# A nanobody against ribonuclease VapC

Target, ribonuclease VapC from Acidimicrobiia: MIVDASVGVEIVRKTPLGQRAIQLLDDDLHAPDIFLAEVFHVLKRMTVLKQITSRDAKISAALVGQMPLTFLTVSNYQSQLWDEATKVSSYDAHYVVLAKSLGQPIITLDEKLMRRKDLGVEFVVVR

Starting nanobody: QVQLQESGGGLVQAGGSLRLSCAASGNTSNINTMGWYRQAPGKEREFVAAIFTIGSPAYADSVKGRFTISRDNAKNTVYLQMNSLKPEDTAVYYCASGSGKYWGQGTQVTVSS

Co-folded model of the target and the binder:
Amino acid sequence: MIVDASVGVEIVRKTPLGQRAIQLLDDDLHAPDIFLAEVFHVLKRMTVLKQITSRDAKISAALVGQMPLTFLTVSNYQSQLWDEATKVSSYDAHYVVLAKSLGQPIITLDEKLMRRKDLGVEFVVVR
Amino acid sequence: QVQLQESGGGLVQAGGSLRLSCAASGNTSNINTMGWYRQAPGKEREFVAAIFTIGSPAYADSVKGRFTISRDNAKNTVYLQMNSLKPEDTAVYYCASGSGKYWGQGTQVTVSS
């Protein structure tokens, strides 16, 4: 299962969405190489908006780093990555390429992405 | 293969407490989520609680504030602390892994009024 960065953040922050997400996870978790950068971006934005403290963000970041994720570098997939980036955001393209490469679903909060049945990937949506 | 073994069930008065344990053995390196389900006679099995490897929990609404799930990764053991027990909590409690791939045999919890 390919884990979206926002799902990772919800899990470590123990939100209602995070609680629903952990009930959906399988035993084979993956993420693209941009995952941690996206997590840091989400946590930084939350501190700027005063939704969490810097201390809480640091704790959350450390916990996300401890998640049992296997990372795949997409450096050998540049052509496939660009092809997907014509259909979705460049960030989402990393997840789509990884999901196709592994034949595994993406767990996400993004209902718009789930409706993209033209992408040839399966989605697990956390509601 | 993974084997799950529950313990700690029994008979308790309403308002009392019990602590369930679930020990996992075998090839446990790939189990990310462990949890508890329960089934009362004539009812469907229902979710109680789950915990992810990093300690993030989930609870059914009916047990929030009364039950606490915890995990000892070194022992491959998950605990369910059940406080303020009610007769409605009477059931067989099953330990399960992740997506329900592995199940324990169950332990009986009986809460008398």

The site combined helical target residues, including I11, V12, Q19, I22, Q23 and Q66, with strand residue L29 and loop residues K14, L25 to D28, M67 and P68. The nanobody met it mainly through CDR2, with N32 of CDR1 at the acidic loop and framework F47 against Q23.

All structures were models, and every gain or loss of binding was computed rather than measured. Each step was compared with the working design, the best up to that point. Numbering is sequential along each chain, and replacements always refer to the nanobody.

## 1. Position 56

S56->N in CDR2 was predicted to destabilize the complex greatly and was discarded. The serine had packed against target I11 and hydrogen-bonded to its backbone. The variant could not be docked reliably; perhaps the longer polar side chain fitted poorly so near a hydrophobic surface.

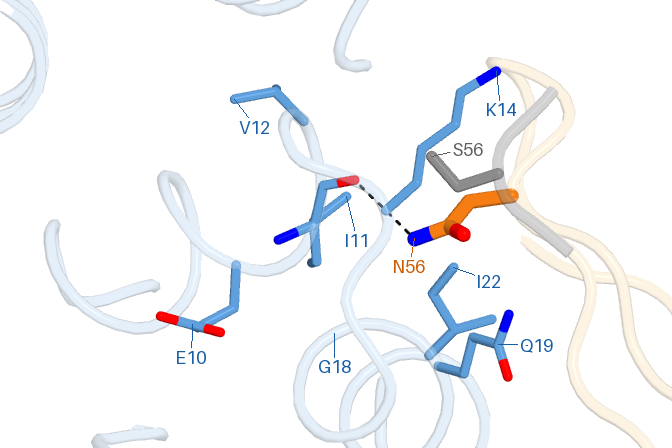
S56->N near target I11, V12, K14 and I22, with the old side chain gray, the new one orange and target residues blue. Each close-up shows one of several predicted models, with close polar atoms joined by dashes; a bond that most other predictions lack is treated as absent in the text.

## 2. Position 33

With T33->H in CDR1, computed binding went down sharply, and threonine stayed. It had only grazed target I22 and D27. No dependable model of the variant emerged, but an imidazole ring may have needed more room than was available.

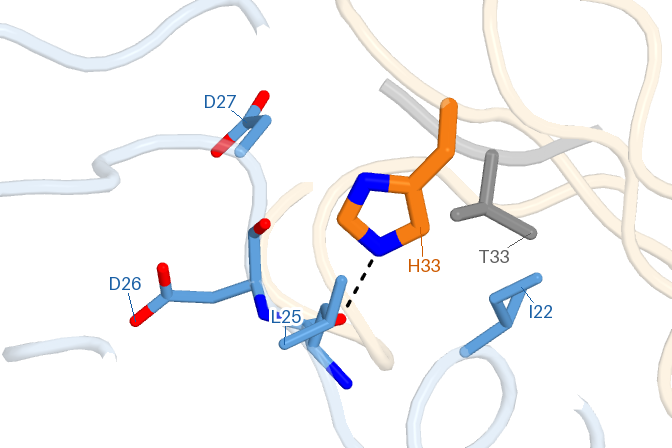
T33->H beside target I22, L25, D26 and D27.

## 3. Position 53

Predicted affinity fell steeply with T53->K in CDR2, which was dropped. The threonine had lain at the edge of target P68, and the variant's placement was uncertain. A long, charged side chain plausibly made a poor neighbor for the nonpolar proline ring.

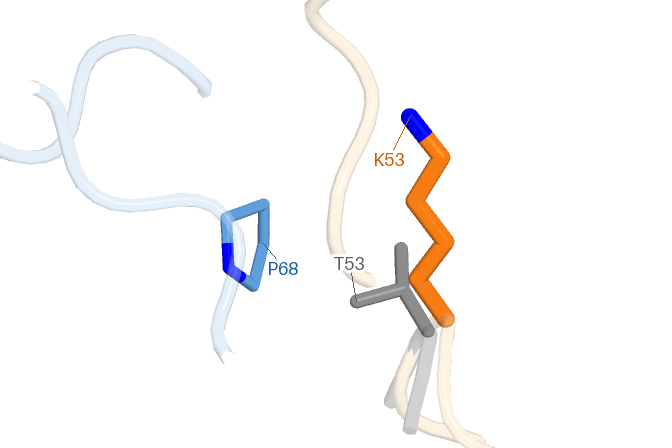
T53->K next to target P68.

## 4. Positions 32 and 55

N32->Y in CDR1 and G55->D in CDR2 were together predicted to be harmful, and neither was kept. N32 had hydrogen-bonded to the backbone of target D26, bonded to D27 through its own backbone, and packed on D27 and P68. G55 had brushed target K14. The variant gave no trustworthy arrangement, and the two effects could not be separated.

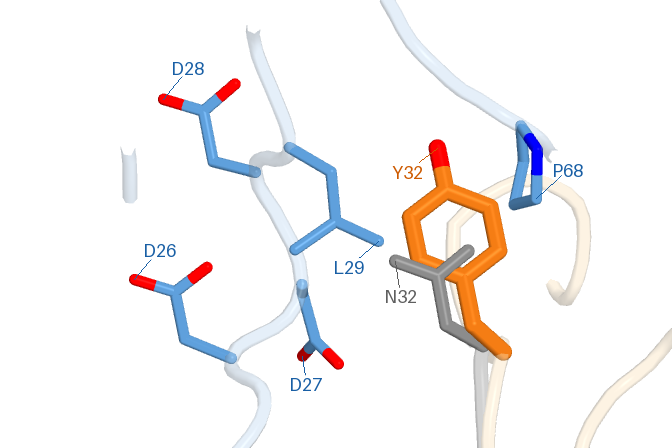
N32->Y among target D26, D27, D28, L29 and P68.

## 5. Positions 52 and 58

F52->Y with A58->L, both in CDR2, sent computed binding far down, and the pair was rejected. F52 had nestled among target I11, I22, L25, L29, M67 and P68, while A58 had rested on Q19, I22 and Q23. The variant's binding mode was unresolved. Burying a hydroxyl in the hydrophobic patch or crowding the helix with leucine could each have been responsible.

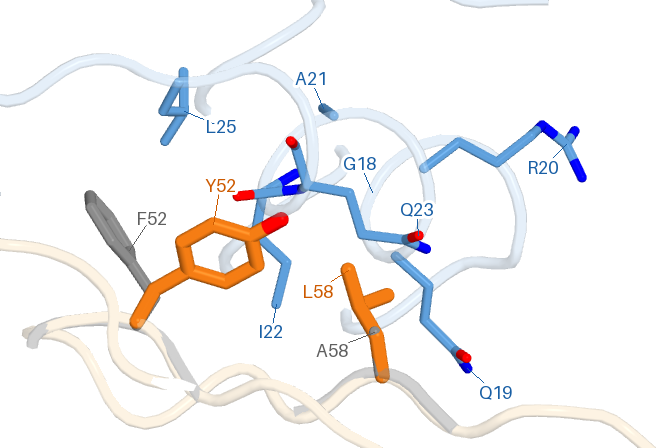
F52->Y and A58->L, laid onto the earlier design's pose, with target Q19, I22, Q23 and L25.

## 6. Position 33

T33->Y was predicted to be very harmful and was set aside. Threonine's light touch on target I22 and D27 gave way to a model too uncertain to interpret. As with histidine, the result suggested little space for a ring.

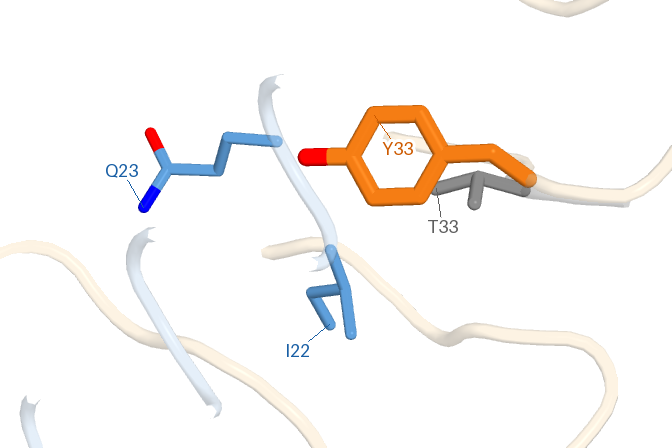
T33->Y, overlaid on the earlier pose, near target I22 and Q23.

## 7. Position 56

S56->D brought a large fall in predicted affinity, so serine remained. No credible complex replaced the one in which it had bonded to target I11. Aspartate resembles asparagine in shape and adds a charge, which would probably be costly to shield from water beside I11.

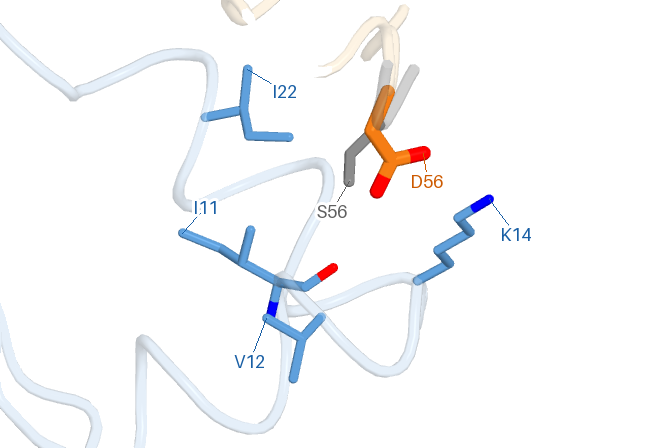
S56->D with target I11, V12, K14 and I22.

## 8. Position 57

P57->E in CDR2 was predicted to be harmless, but offered no clear gain and was not adopted. Proline had packed on target K14, whereas glutamate only skimmed Q19 and I22 and formed no salt bridge with the lysine. Elsewhere, nanobody S99 gained contact with target D26 and I54 lost contact with target V12.

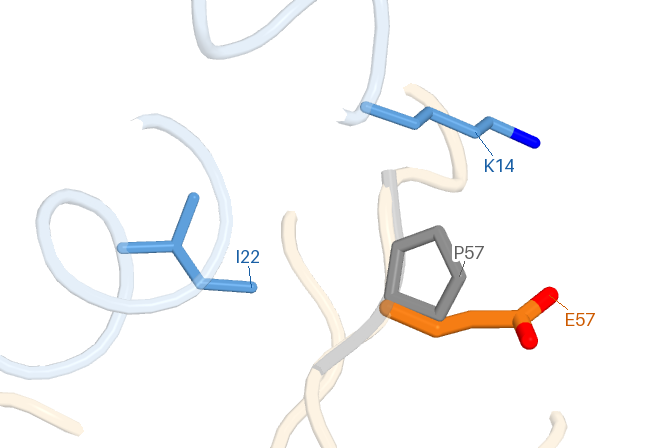
P57->E near target K14 and I22.

## 9. Position 57

P57->N was predicted to stabilize the complex and entered the working design. Like glutamate, asparagine gave up target K14 for a faint touch on Q19 and I22, and nanobody I54 again left target V12. These contacts did not explain why asparagine fared better.

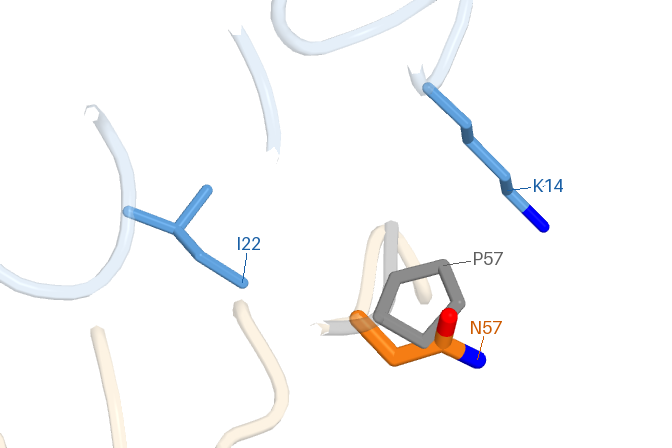
P57->N near target K14 and I22.

## 10. Positions 53 and 98

Predicted affinity rose with T53->V in CDR2 and G98->F in CDR3, and both were carried forward. Valine, with a methyl in place of threonine's hydroxyl, turned a marginal contact with target P68 into packing. Phenylalanine lay against target Q23, where glycine had merely approached Q23 and L25. Nanobody T33 also settled on target I22, while N32 lost P68 and A58 lost I22. Added nonpolar contact was a likely benefit, though neither replacement could be credited alone.

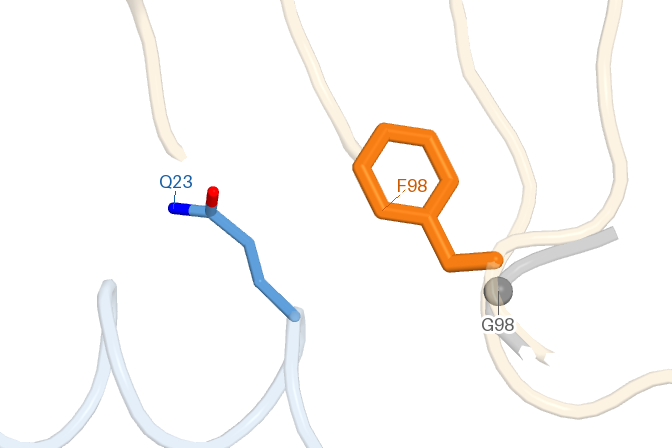
G98->F beside target Q23.

## 11. Position 33

T33->V was predicted to destabilize the complex severely and was not retained. In the working design, threonine now packed on target I22 and hydrogen-bonded to its backbone. Valine lost both interactions and leaned on L25 instead. Since the two side chains are nearly the same shape, the hydroxyl appeared to matter as well as the size.

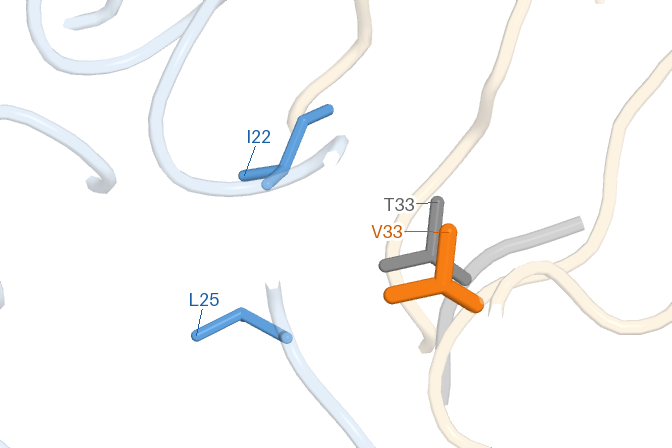
T33->V with target I22 and L25.

## 12. Position 30

N30->R in CDR1 left computed binding about level and was not taken up. Asparagine had scarcely reached target D27, while arginine formed a salt bridge with D28. An ion pair at the rim often repays little more than the cost of displacing water and ordering a flexible side chain, which may have applied here.

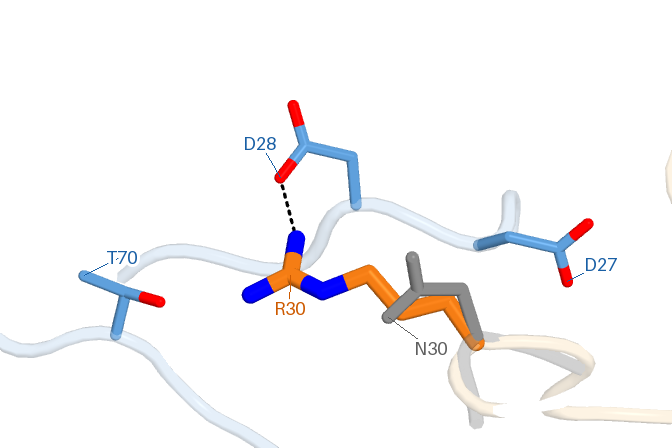
N30->R near target D27, D28 and T70.

## 13. Position 56

Predicted affinity held steady with S56->V, and the working design kept serine. Valine lost the hydrogen bond to target I11 but packed on I11, K14 and I22. The wider nonpolar contact apparently compensated, a trade that the more polar asparagine and aspartate were ill equipped to make.

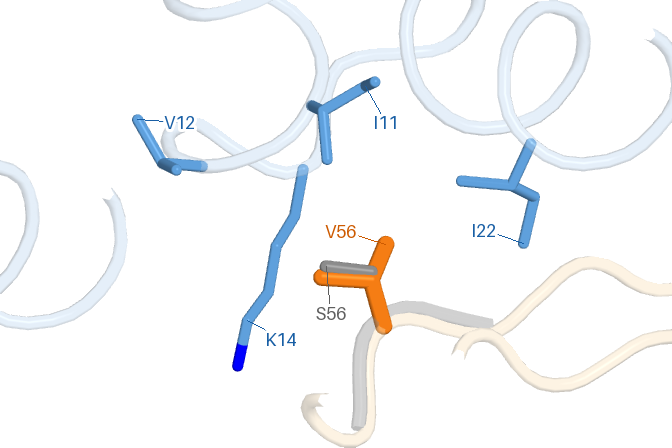
S56->V among target I11, V12, K14 and I22.

## 14. Position 99

S99->P in CDR3 was predicted to be helpful and joined the working design. Serine had hydrogen-bonded to target D27, whereas proline only hovered along Q23, L24, L25 and D26. Nanobody N32 also stopped packing on D27. The contacts did not account for the gain, although proline may have stiffened the loop in a useful shape.

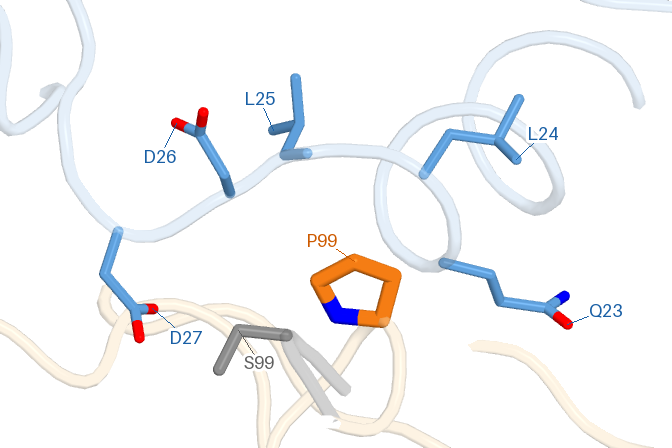
S99->P alongside target Q23 to D27.

## 15. Position 56

S56->V, now in the presence of P99, was predicted to be neutral and was again passed over. The bond to target I11 was once more exchanged for packing on I11, K14 and I22. Nanobody N32 regained contact with target P68, without evident benefit.

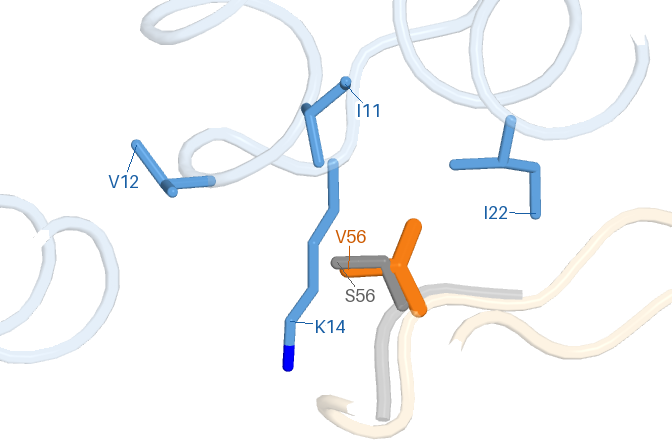
S56->V with target I11, V12, K14 and I22.

## 16. Positions 58 and 99

Computed binding went down heavily with A58->N in CDR2 and P99->T in CDR3, and both were abandoned. Alanine had packed on target Q19, and proline had skirted Q23 to D26. The variant had no reliable placement. Crowding at the helix and a looser CDR3 were both possible causes, and neither was isolated.

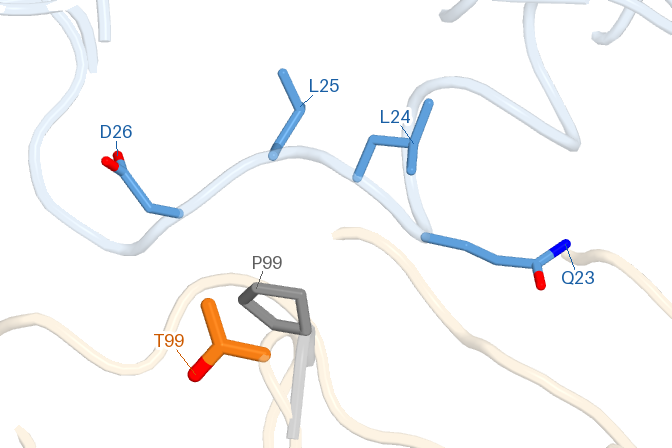
P99->T, superimposed on the earlier pose, along target Q23 to D26.

## 17. Position 32

N32->D was predicted to be strongly destabilizing, so asparagine stayed. It had been hydrogen-bonded to target D26 and D27, while the variant could not be positioned with confidence. Aspartate lacks the amide's hydrogen-bond donor and would probably be repelled by the acidic run from D26 to D28.

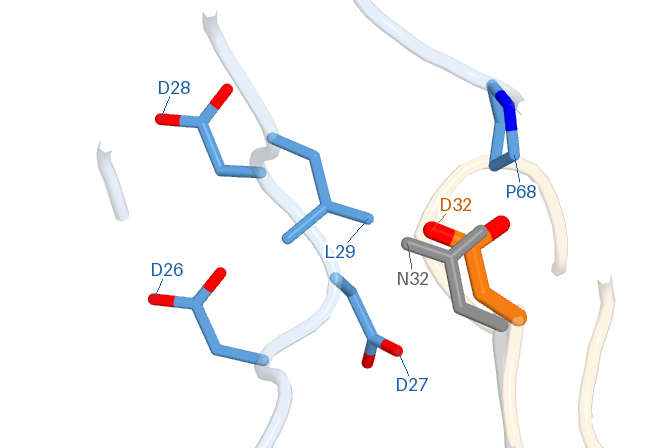
N32->D, placed on the earlier pose, with target D26 to L29 and P68.

## 18. Position 55

With G55->A in CDR2, predicted affinity fell a long way, and glycine was retained. Its slight contact with target K14 did not explain this, nor did the variant yield a dependable model. The turn may have required backbone angles that favor glycine, consistent with the loss in step 4.

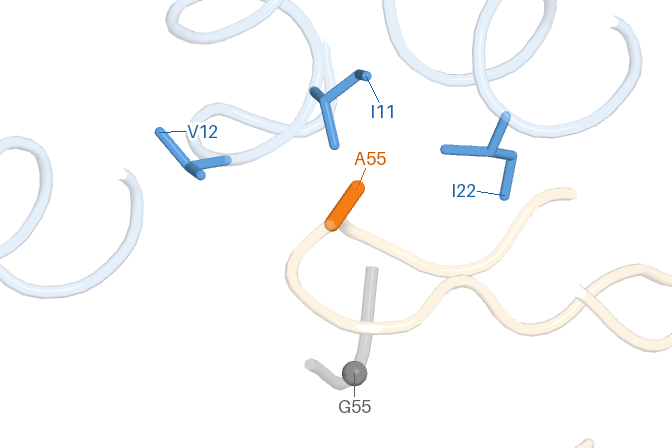
G55->A near target I11, V12 and I22.

## The final design

The best design came from step 14 and carried T53->V, P57->N, G98->F and S99->P. Its predicted binding was far better than that of the starting nanobody, and its interface was modelled with confidence.

Final sequence: QVQLQESGGGLVQAGGSLRLSCAASGNTSNINTMGWYRQAPGKEREFVAAIFVIGSNAYADSVKGRFTISRDNAKNTVYLQMNSLKPEDTAVYYCASFPGKYWGQGTQVTVSS

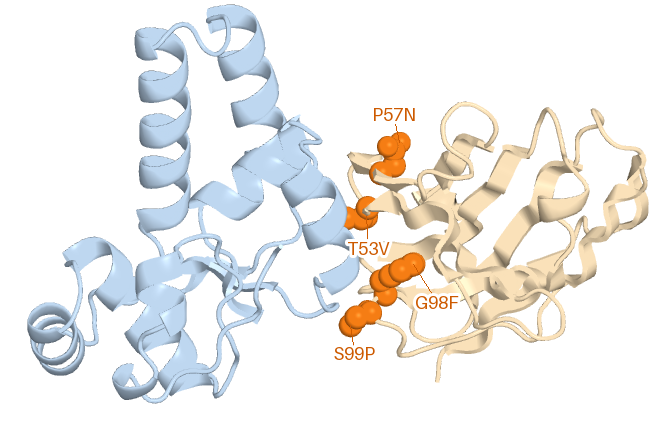
The final complex, with the target pale blue, the nanobody pale orange and side chains that differ from the start as orange spheres.

## What the target wants

The predictions favored a hydrophobic center: nanobody F52 in the patch formed by target I11, I22, L25, L29, M67 and P68, flanked by I54 on Q66 and M67 and by V53 on P68. Aromatic F47 and F98 covered target Q23, although F98 and V53 were only assessed together.

Around this center, they favored small, neutral side chains bonding to the target backbone: N32 to D26, T33 to I22 and S56 to I11. Valine was an even trade at 56 but costly at 33. G55, N57 and P99 were preferred despite little direct contact, possibly for loop shape.

The predictions argued against rings at 33, aspartate at 32, asparagine or aspartate at 56, lysine at 53 and even alanine at 55. Alanine seemed safest at 58, though larger residues there were tried only in pairs. A salt bridge to target D28 brought no clear computed gain.